Student: The target is a peptidoglycan-binding domain-containing protein from Streptosporangiaceae, possibly just one domain of it: MKAGAPRPGGGTSPATGGQVPAFPGRLLKYPPITRGDDVRRWQKQAKALGYQLNVDGAYGPASRAVCRKIQRAAGLGDDGIVGKLTWRATFAAKPK

The starting antibody Fv is: VH: EVKLQQSGAELVKPGASVKLSCTASGFSITDGFIHWVKQRPGQGLEWIGRIDPLDGDTKYDPKFQGKATITVDMYSNIAYLRLTSLTSEDTAVYYCGRSISSTGEYLWGAGTTVTVSS VL: DIELTQSPSSVPVTLGESVSISCRSSTSALNSFGFILLYWFLQRPGQSPQLLIYYASDRASGVSDRFSGSGSGTDFTLRISRVEAGDFGVYYCLQDRNGYFTFGSGTKLEIK

Predicted complex (target, then binder):
Amino acid sequence: MKAGAPRPGGGTSPATGGQVPAFPGRLLKYPPITRGDDVRRWQKQAKALGYQLNVDGAYGPASRAVCRKIQRAAGLGDDGIVGKLTWRATFAAKPK
Amino acid sequence: EVKLQQSGAELVKPGASVKLSCTASGFSITDGFIHWVKQRPGQGLEWIGRIDPLDGDTKYDPKFQGKATITVDMYSNIAYLRLTSLTSEDTAVYYCGRSISSTGEYLWGAGTTVTVSS
Amino acid sequence: DIELTQSPSSVPVTLGESVSISCRSSTSALNSFGFILLYWFLQRPGQSPQLLIYYASDRASGVSDRFSGSGSGTDFTLRISRVEAGDFGVYYCLQDRNGYFTFGSGTKLEIK
Repeated sequence: MKAGAPRPGGGTSPATGGQVPAFPGRLLKYPPITRGDDVRRWQKQAKALGYQLNVDGAYGPASRAVCRKIQRAAGLGDDGIVGKLTWRATFAAKPK
Repeated sequence: EVKLQQSGAELVKPGASVKLSCTASGFSITDGFIHWVKQRPGQGLEWIGRIDPLDGDTKYDPKFQGKATITVDMYSNIAYLRLTSLTSEDTAVYYCGRSISSTGEYLWGAGTTVTVSS
Repeated sequence: DIELTQSPSSVPVTLGESVSISCRSSTSALNSFGFILLYWFLQRPGQSPQLLIYYASDRASGVSDRFSGSGSGTDFTLRISRVEAGDFGVYYCLQDRNGYFTFGSGTKLEIK
């Protein structure tokens, strides 16, 4: 595992699959509550990083508040919207 | 289809107040931050501040503290800029903009001209 | 307090030639995740600004590949190849630092 700039980790496939799962191609946001397995996956990672968050597949006010903390730590604007860079920051971040 | 529609030109007297509007069309105004930007005739762009439309949280450039107030009615999809105690220094075009930090998107309105004339 | 200084303030250019515009930040735009929240806009006469480049080097949708951004840390460059009539106007850089925006001083691109 290299320090500094993120890059794909060692996958089990010949393709250079990274440790960062593919961004789902839609924004995770509130309101309205965004629901799905992509939300659940994001929530699992946020909890693994040490944030207090229920993994319920529903992107609500608590998910938004945690997103803003992740964004601030990553130097992004903290608008509480999980786009491509926030997704990368969440899955590339080190646990607290 | 996706745009920010700004209110029409204003001609106002010194000492008055004015409230400019910026309507989100094709998206919810809660999708990102709404910014306001000032441009005096022949001069550059000055950031006034921004609002998170969901909770009303604002940040302002110190130059505009006490001059400008940014608000949102998220149910009508409209952001507002209120300017008070107008002087000739407030004569400018005022732009609204929407940003989403983690996608790099930035959408500009067409601007509203405010003219302060005695 | 962040200052963005653009140079030159004005540059005359002949159609078909290439030009580079500089933006220098008083503080580094690079964060610990390697994100650079630096943007370039073009404001044509009488128009609102148009986003050209985000994240220092990524082109916005519909923007010609004649525009390219580069740089890191405190020094950033916008390059415009094969300048066309629609490229004249004022170019602004913008730095987003934790939701606080700072605009550069502007560079006017003029026909020579």

Where do they meet?

Tutor: At the target's loops around Leu27 to Pro31 and Gly75 to Gly83, and the helices bearing Arg64, Arg68, Ala74, Leu85 and Ala89. Every complex here is a computer model, and every binding outcome is a prediction drawn from it. H: and L: mark the binder's heavy and light chains, each numbered sequentially; unprefixed residues are the target's. Each variant is compared with the template, the best design so far.

Student: What about H:S101W + L:S32Y? H:Ser101 hydrogen-bonds with Gly77 and Asp79, while L:Ser32 grazes Ala73.

Tutor: This variant is far less likely to bind, by the model, and no reliable pose emerges. Tryptophan probably cannot fit where serine nestles against the target's backbone, though the tyrosine may share the blame.

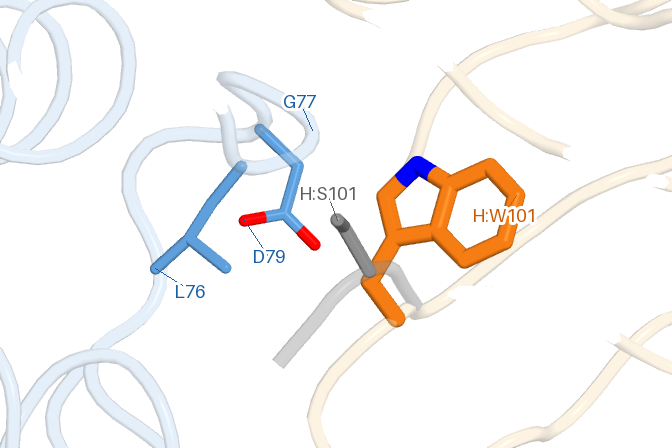
H:S101W near Leu76, Gly77 and Asp79, with the old side chain gray, the new one orange and target residues blue. These views use one predicted model apiece and draw its polar contacts as dashes; the text counts only contacts that most of the models share.

Student: And H:I100N? The isoleucine, in CDR-H3, rests against Ile81.

Tutor: It comes out behind in the prediction. Asparagine only brushes Leu27, Asp79 and Ile81, and the binder shifts. H:Arg50 gains a salt bridge to Asp78, but that apparently cannot offset the lost nonpolar packing.

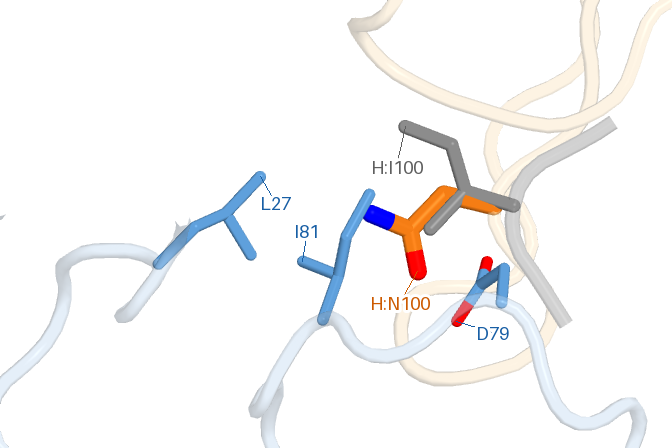
H:I100N with Leu27, Asp79 and Ile81.

Student: What does H:S102Y + L:F35R do? H:Ser102 hydrogen-bonds along the stretch from Ile81 to Thr86, and L:Phe35 covers Leu76, Leu85 and Ala89.

Tutor: The pair falls far behind in the prediction, with no dependable placement. Tyrosine may crowd the start of the helix, and arginine brings charge to a greasy patch. Either could be responsible.

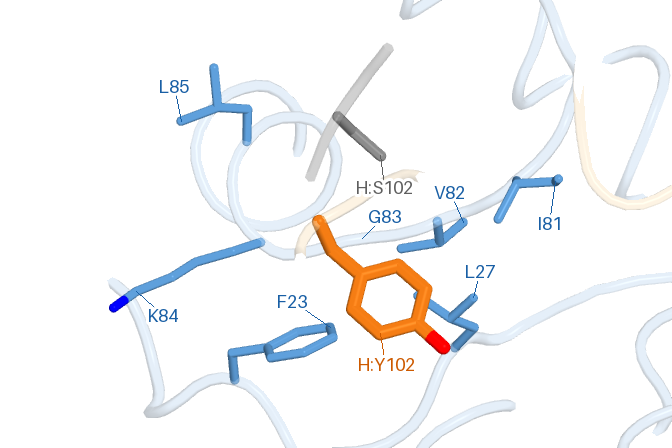
H:S102Y laid onto the template's pose, near Ile81, Gly83 and Leu85.

Student: How about H:S102I + L:F33I? That takes the same serine, plus a ring lying on Ala73, Ala74, Ala89 and Ala93.

Tutor: By the model, binding is much less likely, and the complex is again uncertain. Isoleucine cannot make the serine's side-chain hydrogen bonds, a plausible cause, but the two changes cannot be separated.

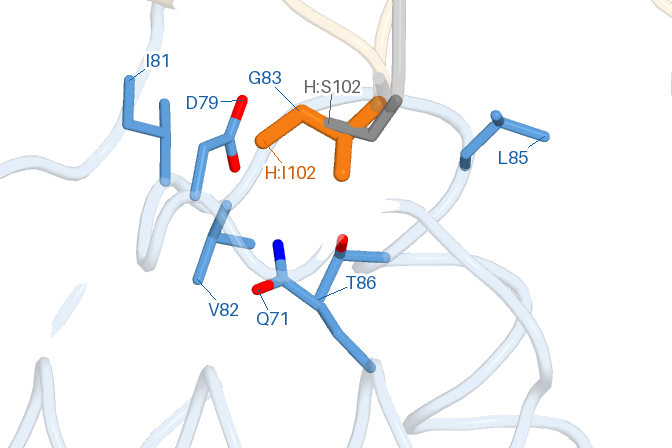
H:S102I with Ile81, Gly83, Leu85 and Thr86.

Student: L:Leu37, in CDR-L1, sits against Leu76. What happens with L:L37V?

Tutor: It is less likely to bind, by the model. Valine just skims Ala74 and Gly75. The binder moves and picks up other contacts, including a salt bridge from L:Asp58 to Arg88, but the shorter side chain seems unable to reach Leu76.

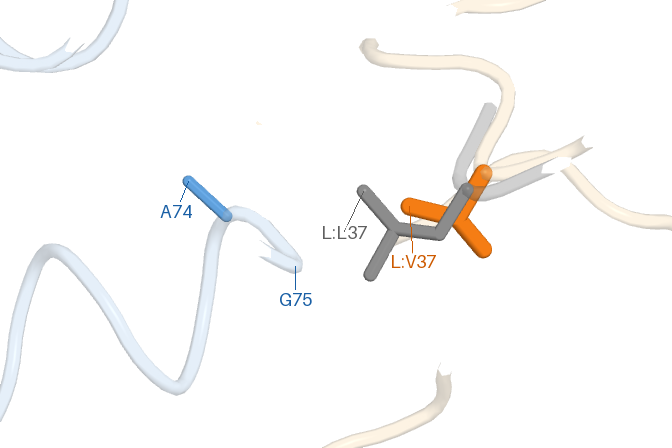
L:L37V near Ala74 and Gly75, with the old binder laid onto the new pose.

Student: And H:I100T, at the position that touches Ile81?

Tutor: The prediction is about level, so the template stays. Threonine still leans on Ile81, and L:Asn98 gains contact with Gly75. Unlike asparagine, threonine has isoleucine's early branch and a methyl group, which may be enough here.

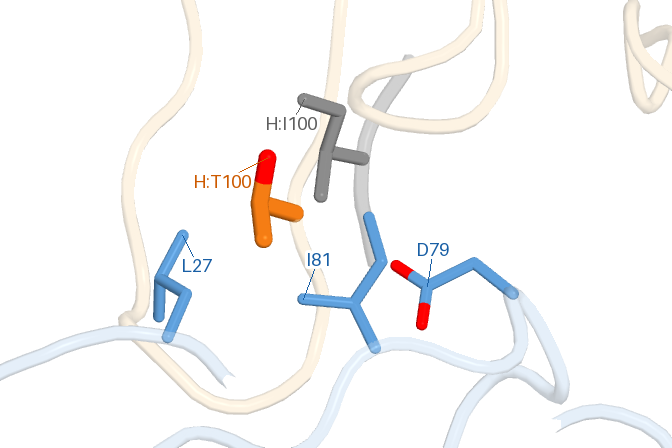
H:I100T with Leu27, Asp79 and Ile81.

Student: What about H:S99A? That serine has only a glancing contact with Asp79.

Tutor: It comes out neither ahead nor behind in the prediction. Alanine lightly touches Leu76 and Gly77. In a shifted pose, H:Asp52 gains a salt bridge to Arg68 while H:Ser101 loses its hydrogen bond to Gly77. The hydroxyl at H:99 looks dispensable.

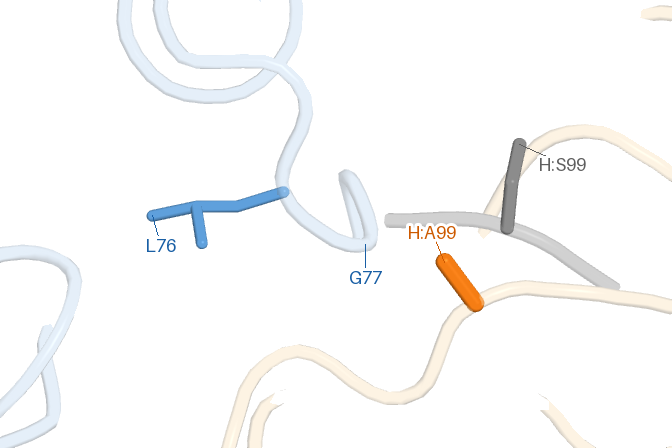
H:S99A near Leu76 and Gly77, with the old binder laid onto the new pose.

Student: And H:S99L, replacing that same lightly engaged serine?

Tutor: It is about as likely to bind as the template, by the model. Leucine settles against Leu76 and Gly77, but the pose moves and H:Ser101 again loses its bond to Gly77. Gains and losses may cancel. Neither change at H:99 is kept.

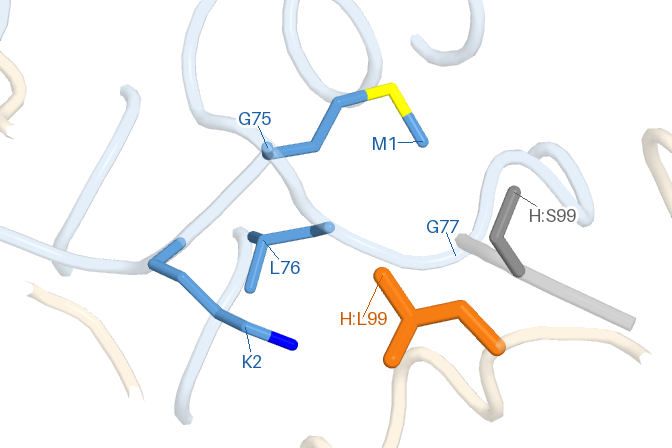
H:S99L near Gly75, Leu76 and Gly77, with the old binder laid onto the new pose.

Student: What of H:D31N + L:F33M? H:Asp31 forms a salt bridge with Lys29, and L:Phe33 lies across the alanines.

Tutor: This variant comes out ahead in the prediction and becomes the template. Asparagine still touches Lys29 without the charge pairing, and methionine covers Ala74, Ala89 and Ala92. As the pose adjusts, H:Arg50 pairs with Asp78 and L:Asn98 meets Gly75. Flexible methionine may suit this shallow surface, but neither change can take the credit alone.

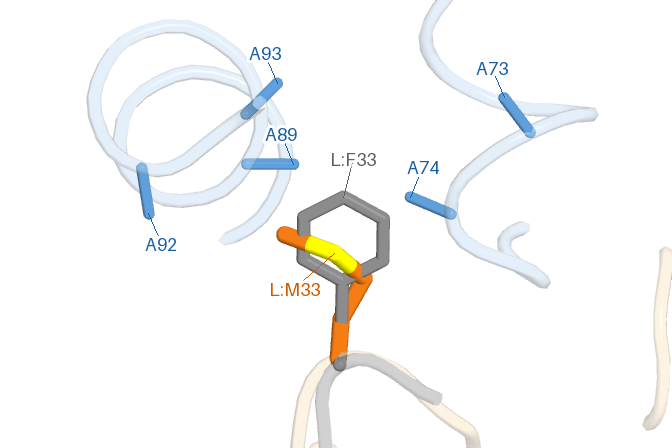
L:F33M with Ala73, Ala74, Ala89, Ala92 and Ala93.

Student: What does H:S99E do to the position that grazes Asp79?

Tutor: It makes binding far less likely, by the model, leaving no trustworthy pose and so no contacts to explain it. Since alanine and leucine are tolerated, I suspect the charge, either partly buried or too near the acidic Asp78 and Asp79.

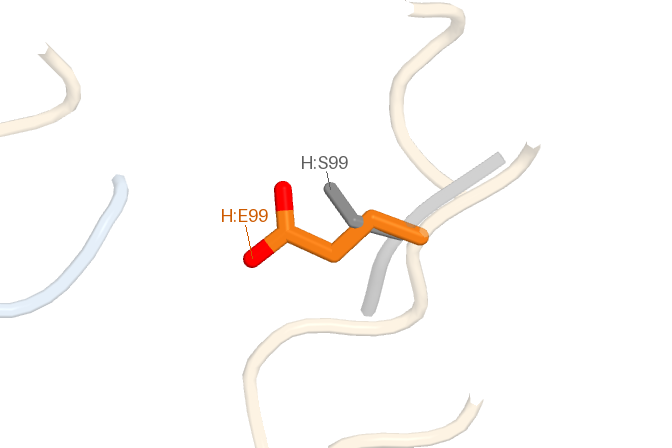
H:S99E laid onto the template's pose, with no target residue close enough to be drawn.

Student: And L:L37T, at the leucine that meets Leu76?

Tutor: It lands far behind in the prediction. Threonine holds no lasting contact with the target, the binder shifts, and L:Phe35 also lets go of Leu76. Together with valine, this suggests the position needs leucine's length and nonpolar character.

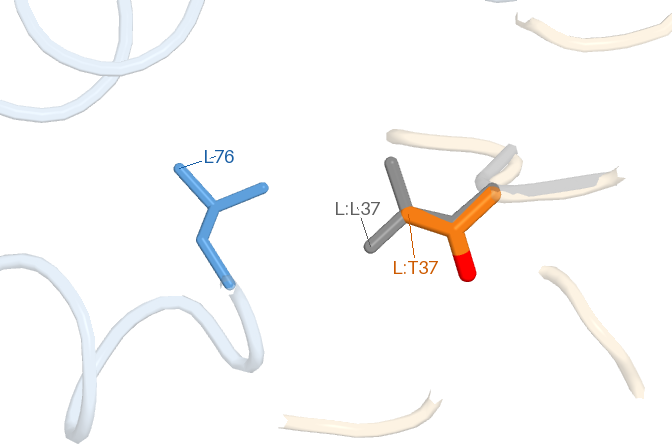
L:L37T and Leu76, with the old binder laid onto the new pose.

Student: How does H:L54Q fare? The leucine, in CDR-H2, lies against Tyr30, Pro31 and Arg64.

Tutor: The prediction is essentially unchanged, and leucine stays. Glutamine keeps touching Pro31 and Arg64, and hydrogen-bonds to Arg64 and the Tyr30 backbone. Those bonds may merely repay the cost of taking an amide out of water.

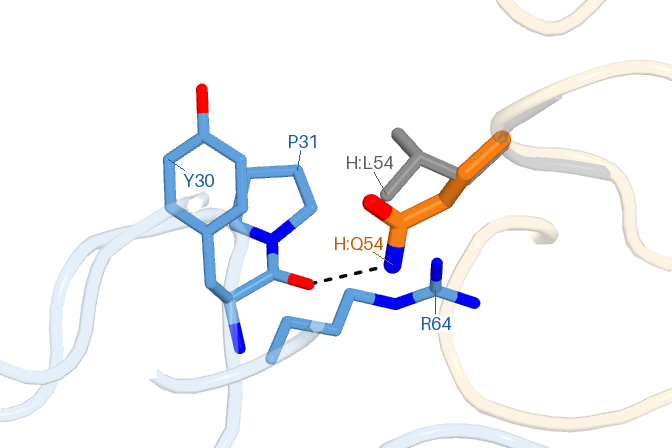
H:L54Q with Tyr30, Pro31 and Arg64.

Student: What about L:N98G? That CDR-L3 asparagine presses on Gly75.

Tutor: It is more likely to bind, by the model, and is carried forward. Glycine makes only faint contact from Gly75 to Asp78, so the contacts do not explain the gain. Perhaps removing the side chain eases crowding or lets the loop bend more comfortably.

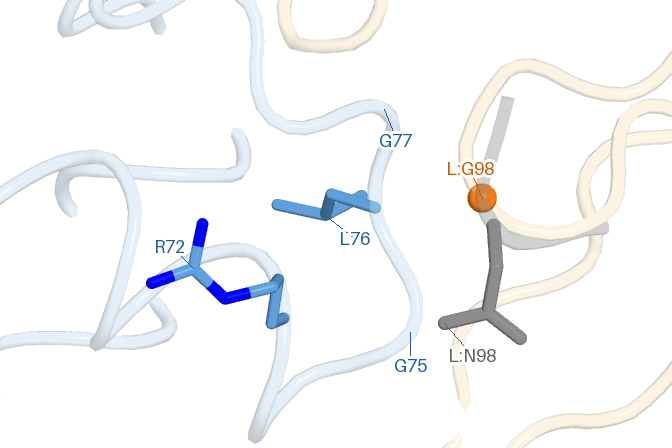
L:N98G with Arg72, Gly75, Leu76 and Gly77.

Student: And L:F35M + L:G98Y? L:Phe35 now touches Leu76, Leu85, Arg88 and Ala89, while L:Gly98 skims the Gly75 loop.

Tutor: The prediction puts this pair behind. Methionine keeps the helix contacts but misses Leu76. Tyrosine lies on Gly75, with a hydrogen bond between their backbones, and L:Ser32 bonds to Ala73. Losing Leu76, losing glycine, or both could account for the drop.

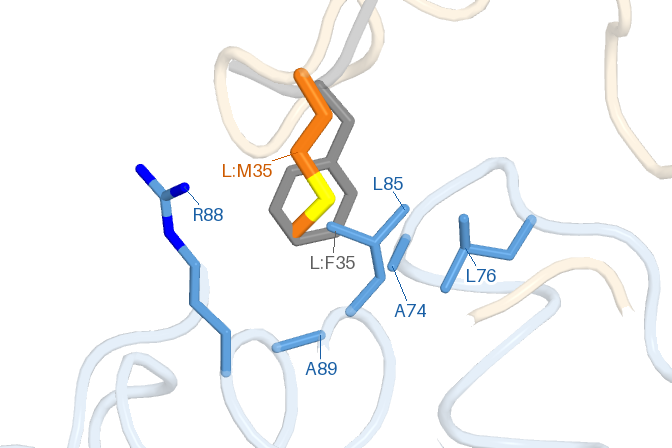
L:F35M with Leu76, Leu85, Arg88 and Ala89.

Student: What if that same ring, spanning Leu76 to the helix, undergoes L:F35D alone?

Tutor: Binding becomes less likely, by the model. Aspartate forms a salt bridge with Arg88 and still touches Leu85, but gives up Leu76 and Ala89, and H:Thr30 leaves Pro31. An exposed charge pair seems a poor trade for covering a hydrophobic patch.

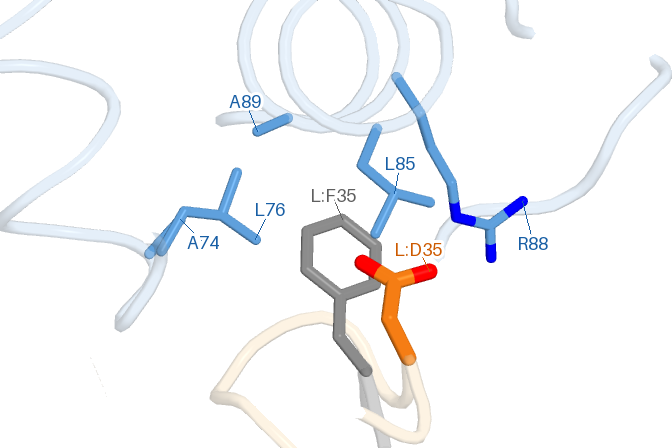
L:F35D with Leu76, Leu85, Arg88 and Ala89.

Student: What does H:S102D do? The serine hydrogen-bonds to Thr86 and the backbones of Ile81, Gly83, Lys84 and Leu85.

Tutor: It moves ahead in the prediction and becomes the template. Aspartate bonds to the Gly83 and Thr86 backbones and the Thr86 side chain. With a shift in pose, H:Thr103 reaches Leu27 and L:Asn31 bonds to Gly75, although H:Asp57 nears the like-charged Asp78. A carboxylate suits the free backbone NH groups at a helix's start, so it probably caps this one, which tyrosine and isoleucine are ill suited to do.

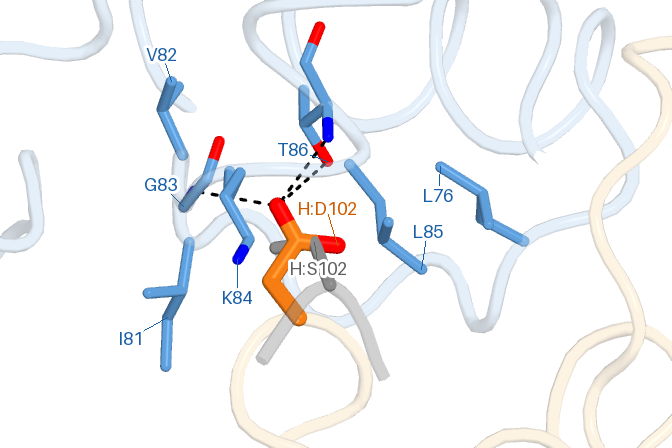
H:S102D with Ile81, Gly83, Leu85 and Thr86.

Student: And H:D52N + L:S57D? H:Asp52 forms salt bridges with Arg64 and Arg68, while L:Ser57 has no consistent target contact.

Tutor: This variant comes out behind in the prediction. Asparagine hydrogen-bonds to Asp78 instead of pairing with the arginines, and L:Asp57 stays clear of the target. H:Asn31 trades Lys29 for a bond to Pro31, which H:Thr30 leaves. The lost salt bridges are the likeliest cause, though that change is not isolated.

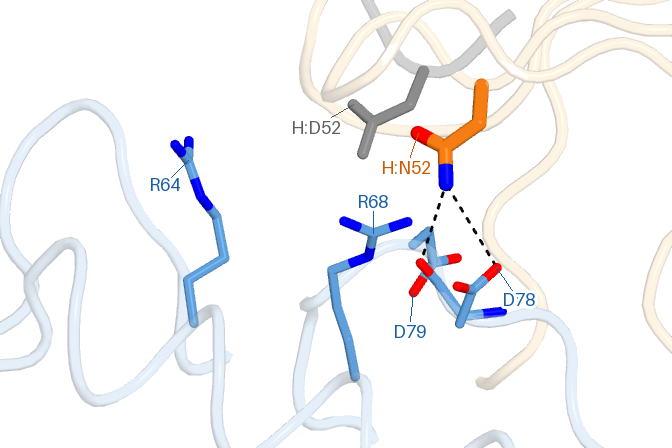
H:D52N with Arg64, Arg68, Asp78 and Asp79.

Student: Which design is best overall?

Tutor: The one carrying H:D31N + H:S102D + L:F33M + L:N98G. By the model, it is far more likely to bind than the start, and its interface is confidently predicted: VH: EVKLQQSGAELVKPGASVKLSCTASGFSITNGFIHWVKQRPGQGLEWIGRIDPLDGDTKYDPKFQGKATITVDMYSNIAYLRLTSLTSEDTAVYYCGRSISDTGEYLWGAGTTVTVSS VL: DIELTQSPSSVPVTLGESVSISCRSSTSALNSMGFILLYWFLQRPGQSPQLLIYYASDRASGVSDRFSGSGSGTDFTLRISRVEAGDFGVYYCLQDRGGYFTFGSGTKLEIK

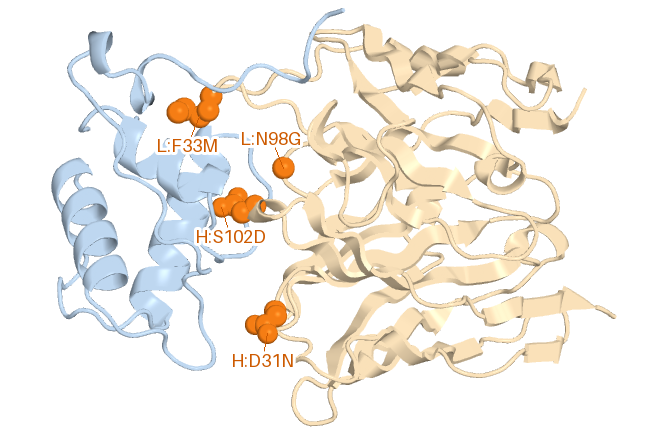
The whole final complex, with the target pale blue, the binder pale orange and side chains that differ from the start as orange spheres.

Student: So what does this target want from a binder?

Tutor: The predictions favor nonpolar cover over Leu76, Leu85 and Ala89, supplied by leucine at L:37 and phenylalanine at L:35, with methionine at L:33 on the neighboring alanines. In CDR-H3 they favor isoleucine or threonine at H:100 against Ile81, serine at H:101 along the Gly77 loop, and aspartate at H:102 where the helix begins. Acidic H:Asp52, H:Asp55 and H:Asp57 face the Arg64 and Arg68 patch, H:Arg50 meets Asp78, and glycine is preferred at L:98. H:54 accepts leucine or glutamine.

They disfavor shortening L:37, charging L:35, glutamate at H:99 and asparagine at H:100. Bulky residues at H:101 or H:102 and a neutral H:52 also look risky, though that evidence comes only from paired changes.